Engineer: The target is a histone acetyltransferase from Hibiscus trionum, possibly just one domain of it.

Target sequence: MMKKLSKVLEVLLHSARCRSRCSDPHCHLMKKLFSHSKACTVRSSGGCRHCKKAWLILIMHARNCKESDCVVPRCRDLKQHAKSLAQKPAVV

Starting binder: PPMDKEALREIVSYLEQGDLDGAKRILERAREEVEGMPYELEIVLMMNVLFDDAAEDIEEAGGDEEARREIVEDFEEWAMGVINN

In silico complex, binder last:
Amino acid sequence: MMKKLSKVLEVLLHSARCRSRCSDPHCHLMKKLFSHSKACTVRSSGGCRHCKKAWLILIMHARNCKESDCVVPRCRDLKQHAKSLAQKPAVV
Amino acid sequence: PPMDKEALREIVSYLEQGDLDGAKRILERAREEVEGMPYELEIVLMMNVLFDDAAEDIEEAGGDEEARREIVEDFEEWAMGVINN
Repeated sequence: MMKKLSKVLEVLLHSARCRSRCSDPHCHLMKKLFSHSKACTVRSSGGCRHCKKAWLILIMHARNCKESDCVVPRCRDLKQHAKSLAQKPAVV
Repeated sequence: PPMDKEALREIVSYLEQGDLDGAKRILERAREEVEGMPYELEIVLMMNVLFDDAAEDIEEAGGDEEARREIVEDFEEWAMGVINN
């Protein structure tokens, strides 16, 4: 299993660009993780461990991503989400 | 904030000792303190995901201290990333 954060984020970016069959086992695992999250009926906040991990990886990527047209799934949406949370820690 | 660098140090200290329950109690306290605080809640939820993953790996390591140290080291790197944005 991938253990280093920098390696995981590297593999995420590779897997998002890799459109076909790939012999890299890390790329394969990443694609399976996100394929599962698309088919899973359990919400990530509600109990599916794999969907929660996928969600976390995407957020960690999006928080540090500078690309406005990034190809990583949900990156644009998650950047907006992260900005919303960071600018609004206390209201009223 | 309830999940700051001090709370992380406490969690890491428990994990280094193999005390999963101690680490979990820190997270449970933080979860209660962020009720109604959506920004802080997301941070705590991310920390819980990292903890659950690390705890499972530690249990699979079956008491291997070197493996546990590596697992905790990786956990701390990810957790610091969550806290520091």

Analyst: All structures and effects here are predicted, with no binding measurements behind them.

Engineer: What does Met46Ile do in the binder's third helix?

Analyst: It scores far below the starting design, which remains the baseline. Met46 lies against the target's Trp55, Leu56, Ile59 and Met60, whereas the variant cannot be placed reliably. In this setting, a shorter, branched side chain may fit that hydrophobic patch less well than flexible methionine.

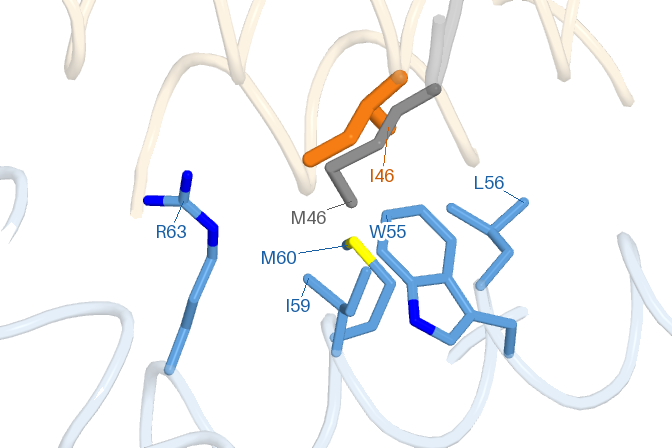
Met46Ile, with the old side chain gray, the new one orange, and target residues Trp55, Leu56, Ile59, Met60 and Arg63 blue. These views use one predicted model apiece and draw its polar contacts as dashes; the text counts only contacts that most of the models share.

Engineer: And Val49Glu and Glu56Lys in helix 3, with Glu77Gln in helix 4?

Analyst: Predicted binding is much weaker. Val49 rests on the target's Lys52 and Leu56, Glu56 forms a salt bridge with target Arg49, and Glu77 grazes target Lys4 and Leu5. The variant's position is uncertain. Burying a charge or facing arginine with lysine could hurt, but the edits cannot be separated.

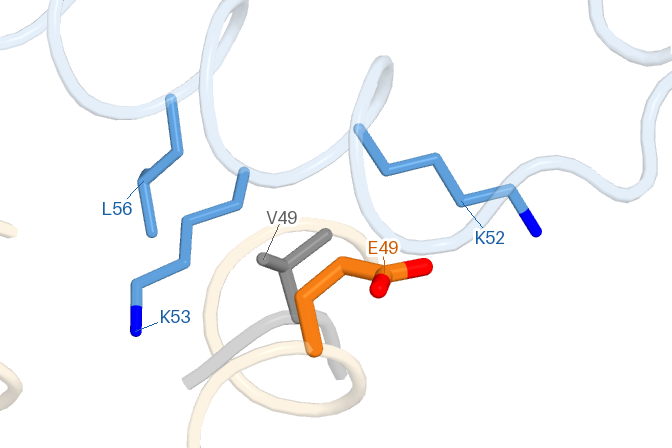
Val49Glu beside the target's Lys52, Lys53 and Leu56.

Engineer: How about Glu77Ile alone?

Analyst: It is far inferior by the score. Glu77 only brushes the target's Lys4 and Leu5, yet the variant has no dependable binding mode. Losing an acid near lysine might matter, though such light contacts hardly explain the drop.

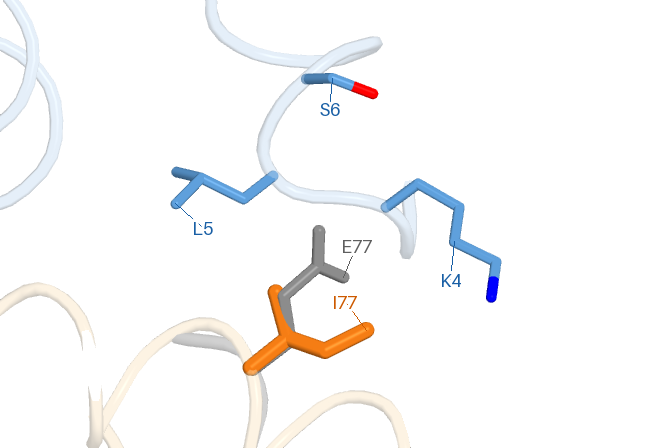
Glu77Ile, overlaid on the earlier pose, near target Lys4, Leu5 and Ser6.

Engineer: What about Glu56Tyr?

Analyst: It is predicted to bind more tightly and becomes the baseline. The salt bridge to the target's Arg49 goes, but tyrosine still lies against that residue. Contact with the arginine apparently needs no opposite charge here.

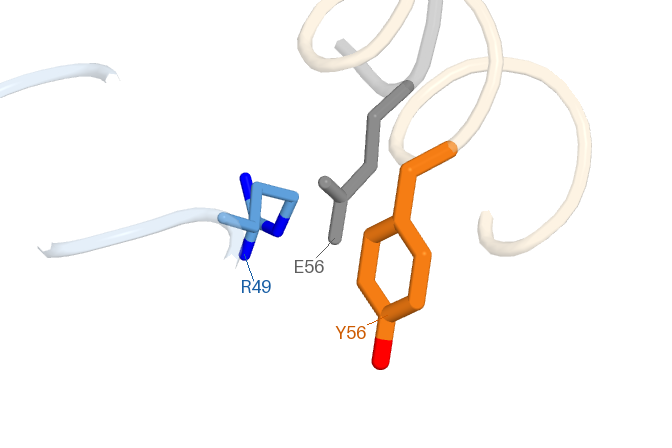
Glu56Tyr next to the target's Arg49.

Engineer: Next, Pro38Ala in helix 3, Val82Asp in helix 4 and Asn85Val at the tail?

Analyst: The trio scores far below the baseline. Pro38 meets the target's Leu85 and Lys88, Val82 covers target Met60, and Asn85 skims target Arg63 and Asn64. No trustworthy complex emerges afterward. Aspartate against greasy methionine is a plausible cause, though it is not isolated.

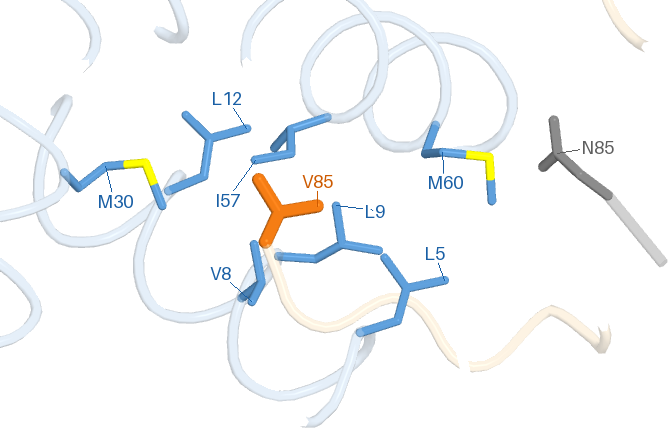
Asn85Val, overlaid on the earlier pose, with target residues including Leu5, Val8, Ile57 and Met60.

Engineer: Does Glu70Leu in helix 4 matter?

Analyst: The score is essentially unchanged, so the baseline stays. Glutamate only grazes the target's Lys3, and leucine makes no lasting contact, suggesting a peripheral position.

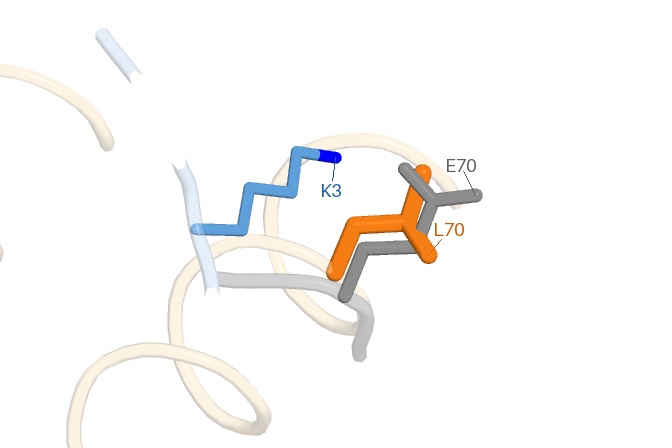
Glu70Leu near the target's Lys3.

Engineer: And Asp53Asn in helix 3?

Analyst: It is predicted to bind more weakly. Asp53 forms salt bridges with the target's Arg49 and Lys53. Asparagine touches and hydrogen-bonds to Arg49 but loses both ionic pairings. Since the two side chains are nearly the same shape, the charge is probably what counts.

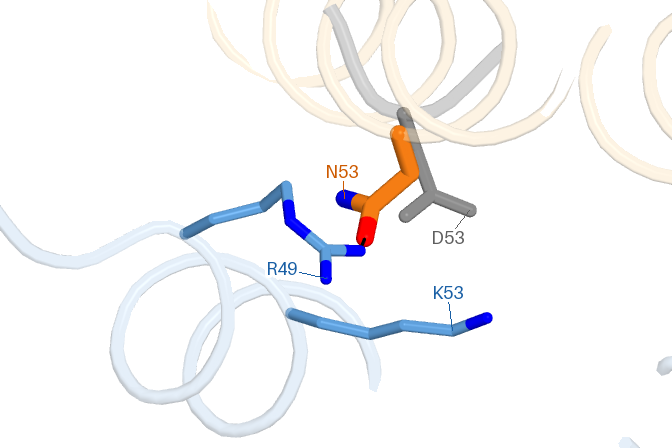
Asp53Asn with the target's Arg49 and Lys53.

Engineer: What happens with Tyr56Val?

Analyst: It scores about level with the baseline, and tyrosine is kept. Valine also rests against the target's Arg49, so the aromatic ring seems unnecessary for the earlier gain over glutamate.

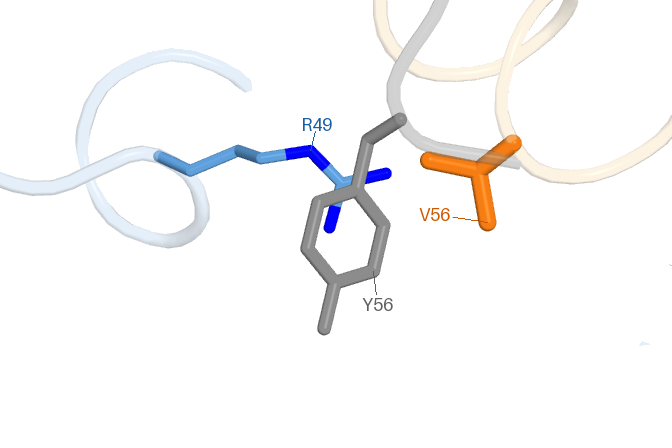
Tyr56Val beside the target's Arg49.

Engineer: How does Asn85Tyr fare?

Analyst: Predicted binding is weaker. Tyrosine presses against the target's Arg63 and Asn64, which asparagine only skims, but binder Glu42 loses its salt bridge to Arg63. The ring may disturb that arginine, so added contact need not help.

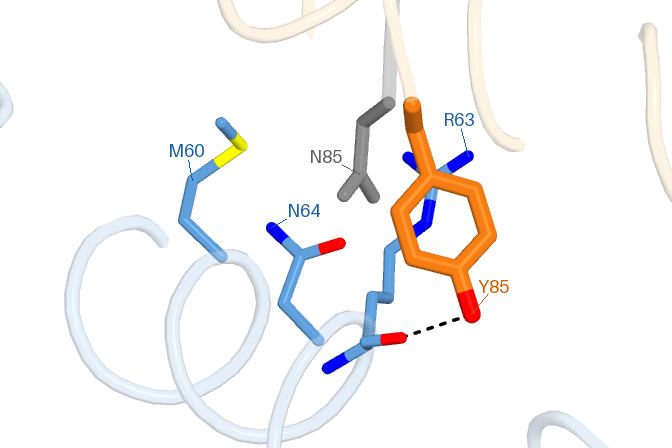
Asn85Tyr with the target's Met60, Arg63 and Asn64.

Engineer: What about Met46Ile now that the binder carries Tyr56?

Analyst: It again scores far below the baseline. Met46 here contacts the target's Leu56, Ile59 and Met60, and the isoleucine variant has no reliable placement. Tyr56 does not make the swap tolerable.

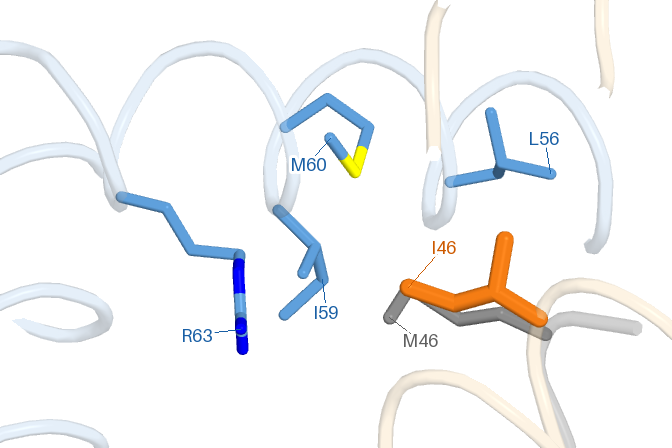
Met46Ile near the target's Leu56, Ile59, Met60 and Arg63.

Engineer: Then Asp53Gln and Asn85Trp, with Trp78Glu in helix 4?

Analyst: That variant is predicted to bind far worse. Trp78 hydrogen-bonds to the target's Lys3 backbone and nestles among target Leu5, Val8, Lys53, Leu56 and Ile57. Glutamate is ill suited to that largely hydrophobic site. However, Asp53's two salt bridges and Asn85's light contacts are also at stake, and the variant's pose is too uncertain to assign blame.

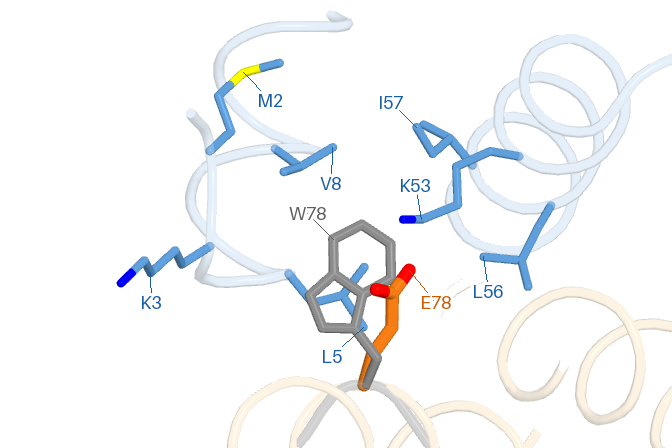
Trp78Glu, overlaid on the earlier pose, among target residues including Lys3, Leu5, Val8, Leu56 and Ile57.

Engineer: And Pro38Phe, Asp53Asn, Tyr56Phe and Glu77Trp together?

Analyst: They are far inferior by the score, with no dependable complex. In the baseline, Pro38 meets target Leu85 and Lys88, Asp53 and Tyr56 engage target Arg49, and Glu77 touches target Lys4 and hydrogen-bonds to the Leu5 backbone. Asp53Asn is already unfavorable alone, and the new rings at 38 and 77 might add crowding.

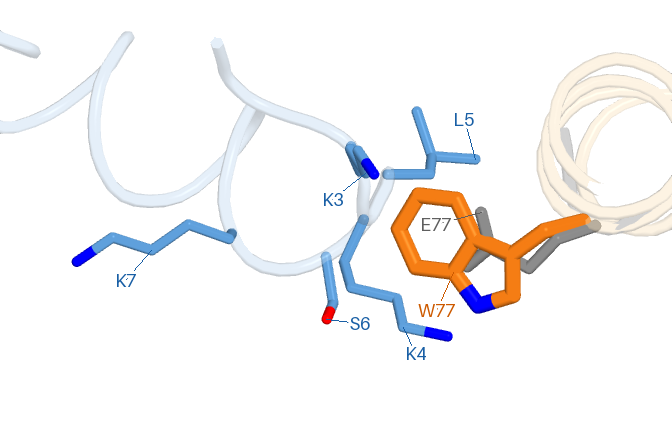
Glu77Trp, overlaid on the earlier pose, beside target residues Lys3 through Lys7.

Engineer: What does Phe51Arg in helix 3 do?

Analyst: It scores above the baseline and is carried forward. Neither side chain holds a consistent contact with the target, so contacts don't explain the gain. An effect on the binder's own fold or surface is possible.

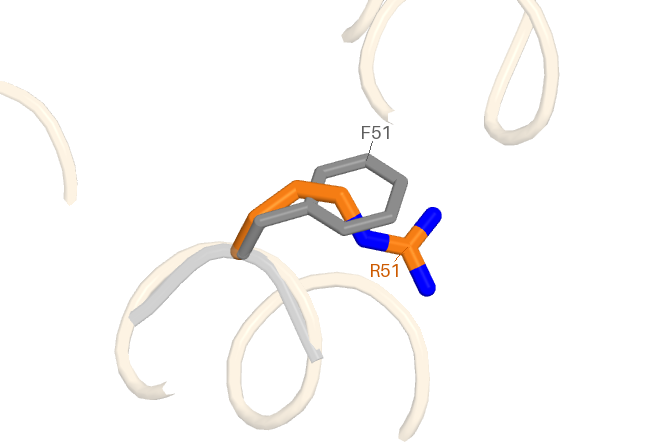
Phe51Arg, with no target residue close enough to draw.

Engineer: Now Gly36Ala in a loop, plus Glu42Ser, Met46Val and Val82Ala?

Analyst: The set is predicted to bind much more weakly, and its placement is unreliable. Gly36 has no persistent partner, but helix 3's Glu42 touches target Trp55, Ile59 and Leu85, pairs with Arg63 and hydrogen-bonds to His81. Met46 and Val82 cover the neighboring hydrophobic patch around target Met60. Shrinking three interface side chains together probably leaves too little contact.

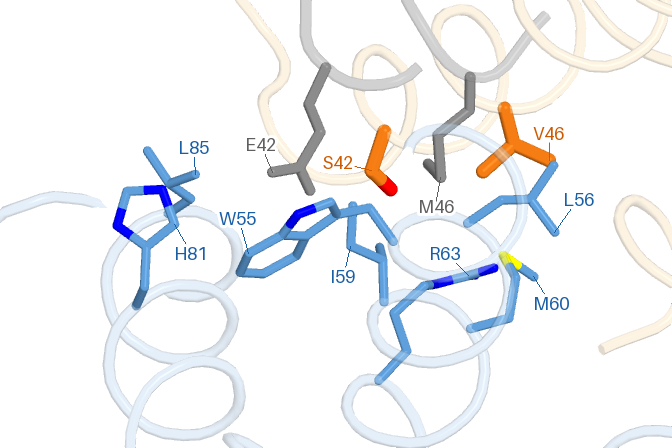
Met46Val and Glu42Ser with target residues including Trp55, Ile59, Met60, Arg63 and His81.

Engineer: How about Asn85Ser?

Analyst: Predicted binding is about the same, so asparagine stays. In this baseline it touches the target's Met60 and Arg63 and hydrogen-bonds to Asn64. Serine keeps Met60 and hydrogen-bonds to Arg63 instead. Either small polar residue seems to suit this edge.

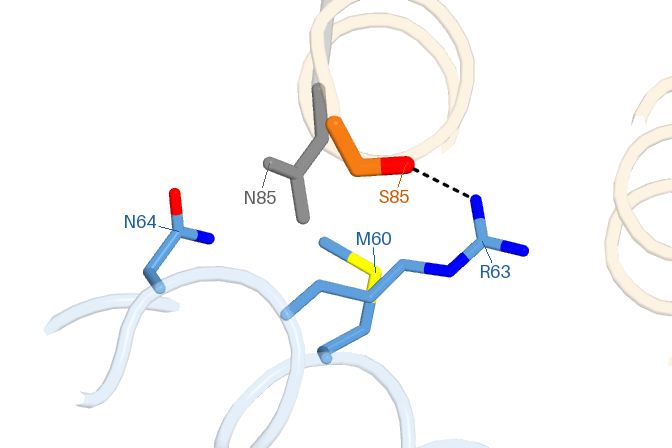
Asn85Ser with the target's Met60, Arg63 and Asn64.

Engineer: What of Glu42Tyr and Leu45Arg in helix 3, with Gly81Ala in helix 4?

Analyst: The combination is superior by the score and becomes the baseline. Tyr42 lies against the target's Ile59, His81 and Leu85, giving up glutamate's Trp55 contact, Arg63 salt bridge and His81 hydrogen bond. Arg45 grazes target Trp55 as leucine does, and Ala81 adds Arg63 to glycine's faint contacts with target Leu5 and Met60.

Elsewhere, binder Asp57 and Asp74 gain salt bridges to target Lys3 and Lys4 respectively, and Trp78 reaches Met60. Binder Pro38, Tyr39 and Met46 lose target Leu85, Arg63 and Ile59 respectively. The interface seems to resettle, and no single edit can take the credit.

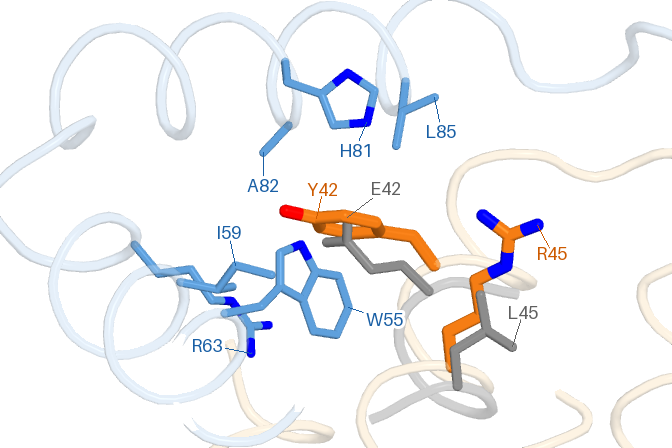
Glu42Tyr and Leu45Arg with target residues including Trp55, Ile59, His81 and Leu85.

Engineer: And Tyr39Ile in helix 3, with Met46Lys and Trp78Asp?

Analyst: They score far below the baseline. Tyr39 rests on the target's Leu85 and Ala86, Met46 on its Trp55 and Leu56, and Trp78 in its hydrophobic site around Leu5. The variant cannot be positioned with confidence. Two charges on nonpolar surfaces are a likely cause, though their shares are unknown.

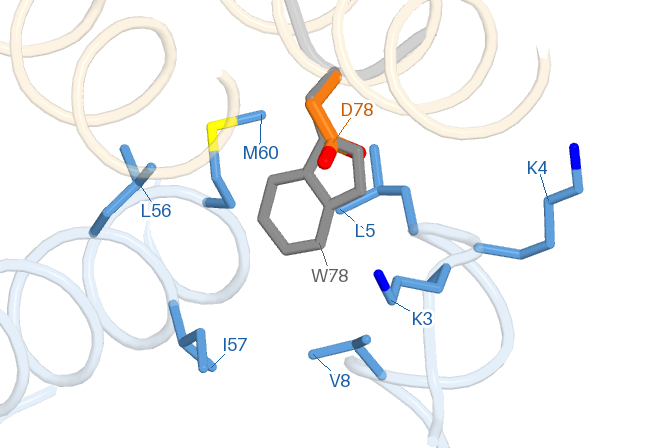
Trp78Asp, overlaid on the earlier pose, among target residues including Leu5, Val8, Leu56, Ile57 and Met60.

Engineer: What about Lys5Arg and Glu6Arg in helix 1, Glu35Ala in a loop, and Met46Ile?

Analyst: This variant is predicted to bind better, and all four edits join the baseline. Positions 5, 6 and 35 make no sustained target contact before or after. Ile46 touches the target's Trp55 and Ile59, where methionine touches Trp55 and Leu56. Binder Tyr42 gains target Ala82 and Arg45 settles against Trp55, while Trp78 loses Ile57.

Met46Ile is heavily penalized twice earlier, so its effect appears to depend on context. Tyr42 and Arg45 nearby, or the accompanying edits, may accommodate it. Nothing shows that isoleucine itself supplies the gain.

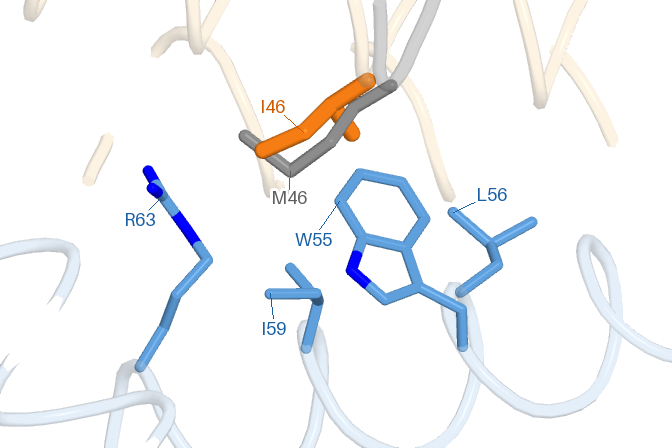
Met46Ile with the target's Trp55, Leu56, Ile59 and Arg63.

Engineer: And Tyr39Phe, with Asp74Ile and Trp78Phe in helix 4?

Analyst: Predicted binding is far weaker, with no credible pose. Tyr39 contacts the target's Leu85 and Ala86, while Asp74 touches target Lys3 and pairs with Lys4. Isoleucine cannot form that salt bridge, and phenylalanine lacks the ring NH that Trp78 can offer the Lys3 backbone. Either loss could matter, but neither is isolated.

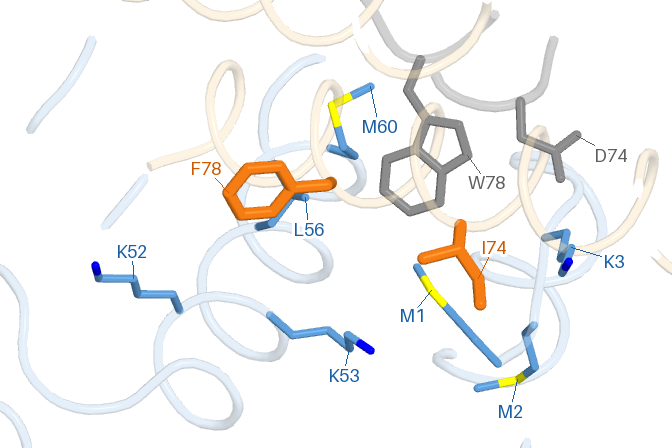
Trp78Phe and Asp74Ile, overlaid on the earlier pose, with target residues including Lys3, Lys53, Leu56 and Met60.

Engineer: Which design comes out best overall?

Analyst: The one carrying Lys5Arg, Glu6Arg, Glu35Ala, Glu42Tyr, Leu45Arg, Met46Ile, Phe51Arg, Glu56Tyr and Gly81Ala. It scores far above the start, and its interface is predicted with confidence.

Its sequence: PPMDRRALREIVSYLEQGDLDGAKRILERAREEVAGMPYELYIVRIMNVLRDDAAYDIEEAGGDEEARREIVEDFEEWAMAVINN

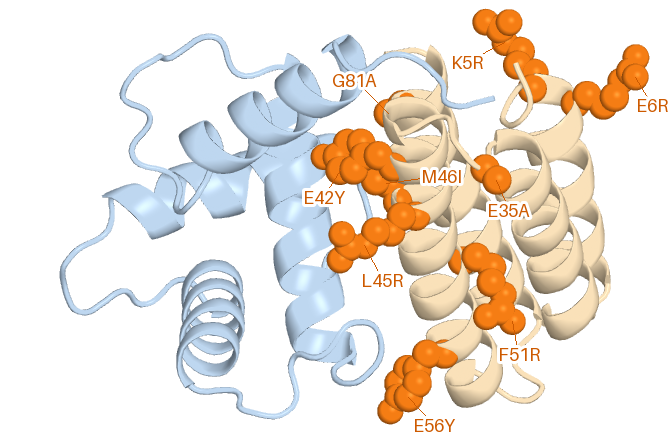
The final complex, with the target pale blue, the binder pale orange, and side chains that differ from the start as orange spheres.

Engineer: So what does this target want from a binder?

Analyst: The predictions favor nonpolar contact from helices 3 and 4, bordered by acids. Binder Tyr39 and Tyr42 cover the target's Leu85 region. Positions 46, 49, 50 and 82 supply hydrophobic side chains to target Trp55, Leu56, Ile59 and Met60. Trp78 sits among target Leu5, Val8, Leu56 and Met60 and bonds to the Lys3 backbone. Every variant replacing it scores far lower, though always alongside other edits.

At the border, the predictions favor Asp53 facing target Arg49 and Lys53, and Glu77 beside target Leu5. Asp57 and Asp74 add salt bridges to target Arg49 and Lys4. Position 56 does well with tyrosine or valine, and position 85 with asparagine or serine.

They argue against neutralizing Asp53, putting isoleucine at 77 or tyrosine at 85, and, less directly, placing charges on the hydrophobic patch or shrinking several of its partners at once. At 46, they support isoleucine only with the final design's other changes in place.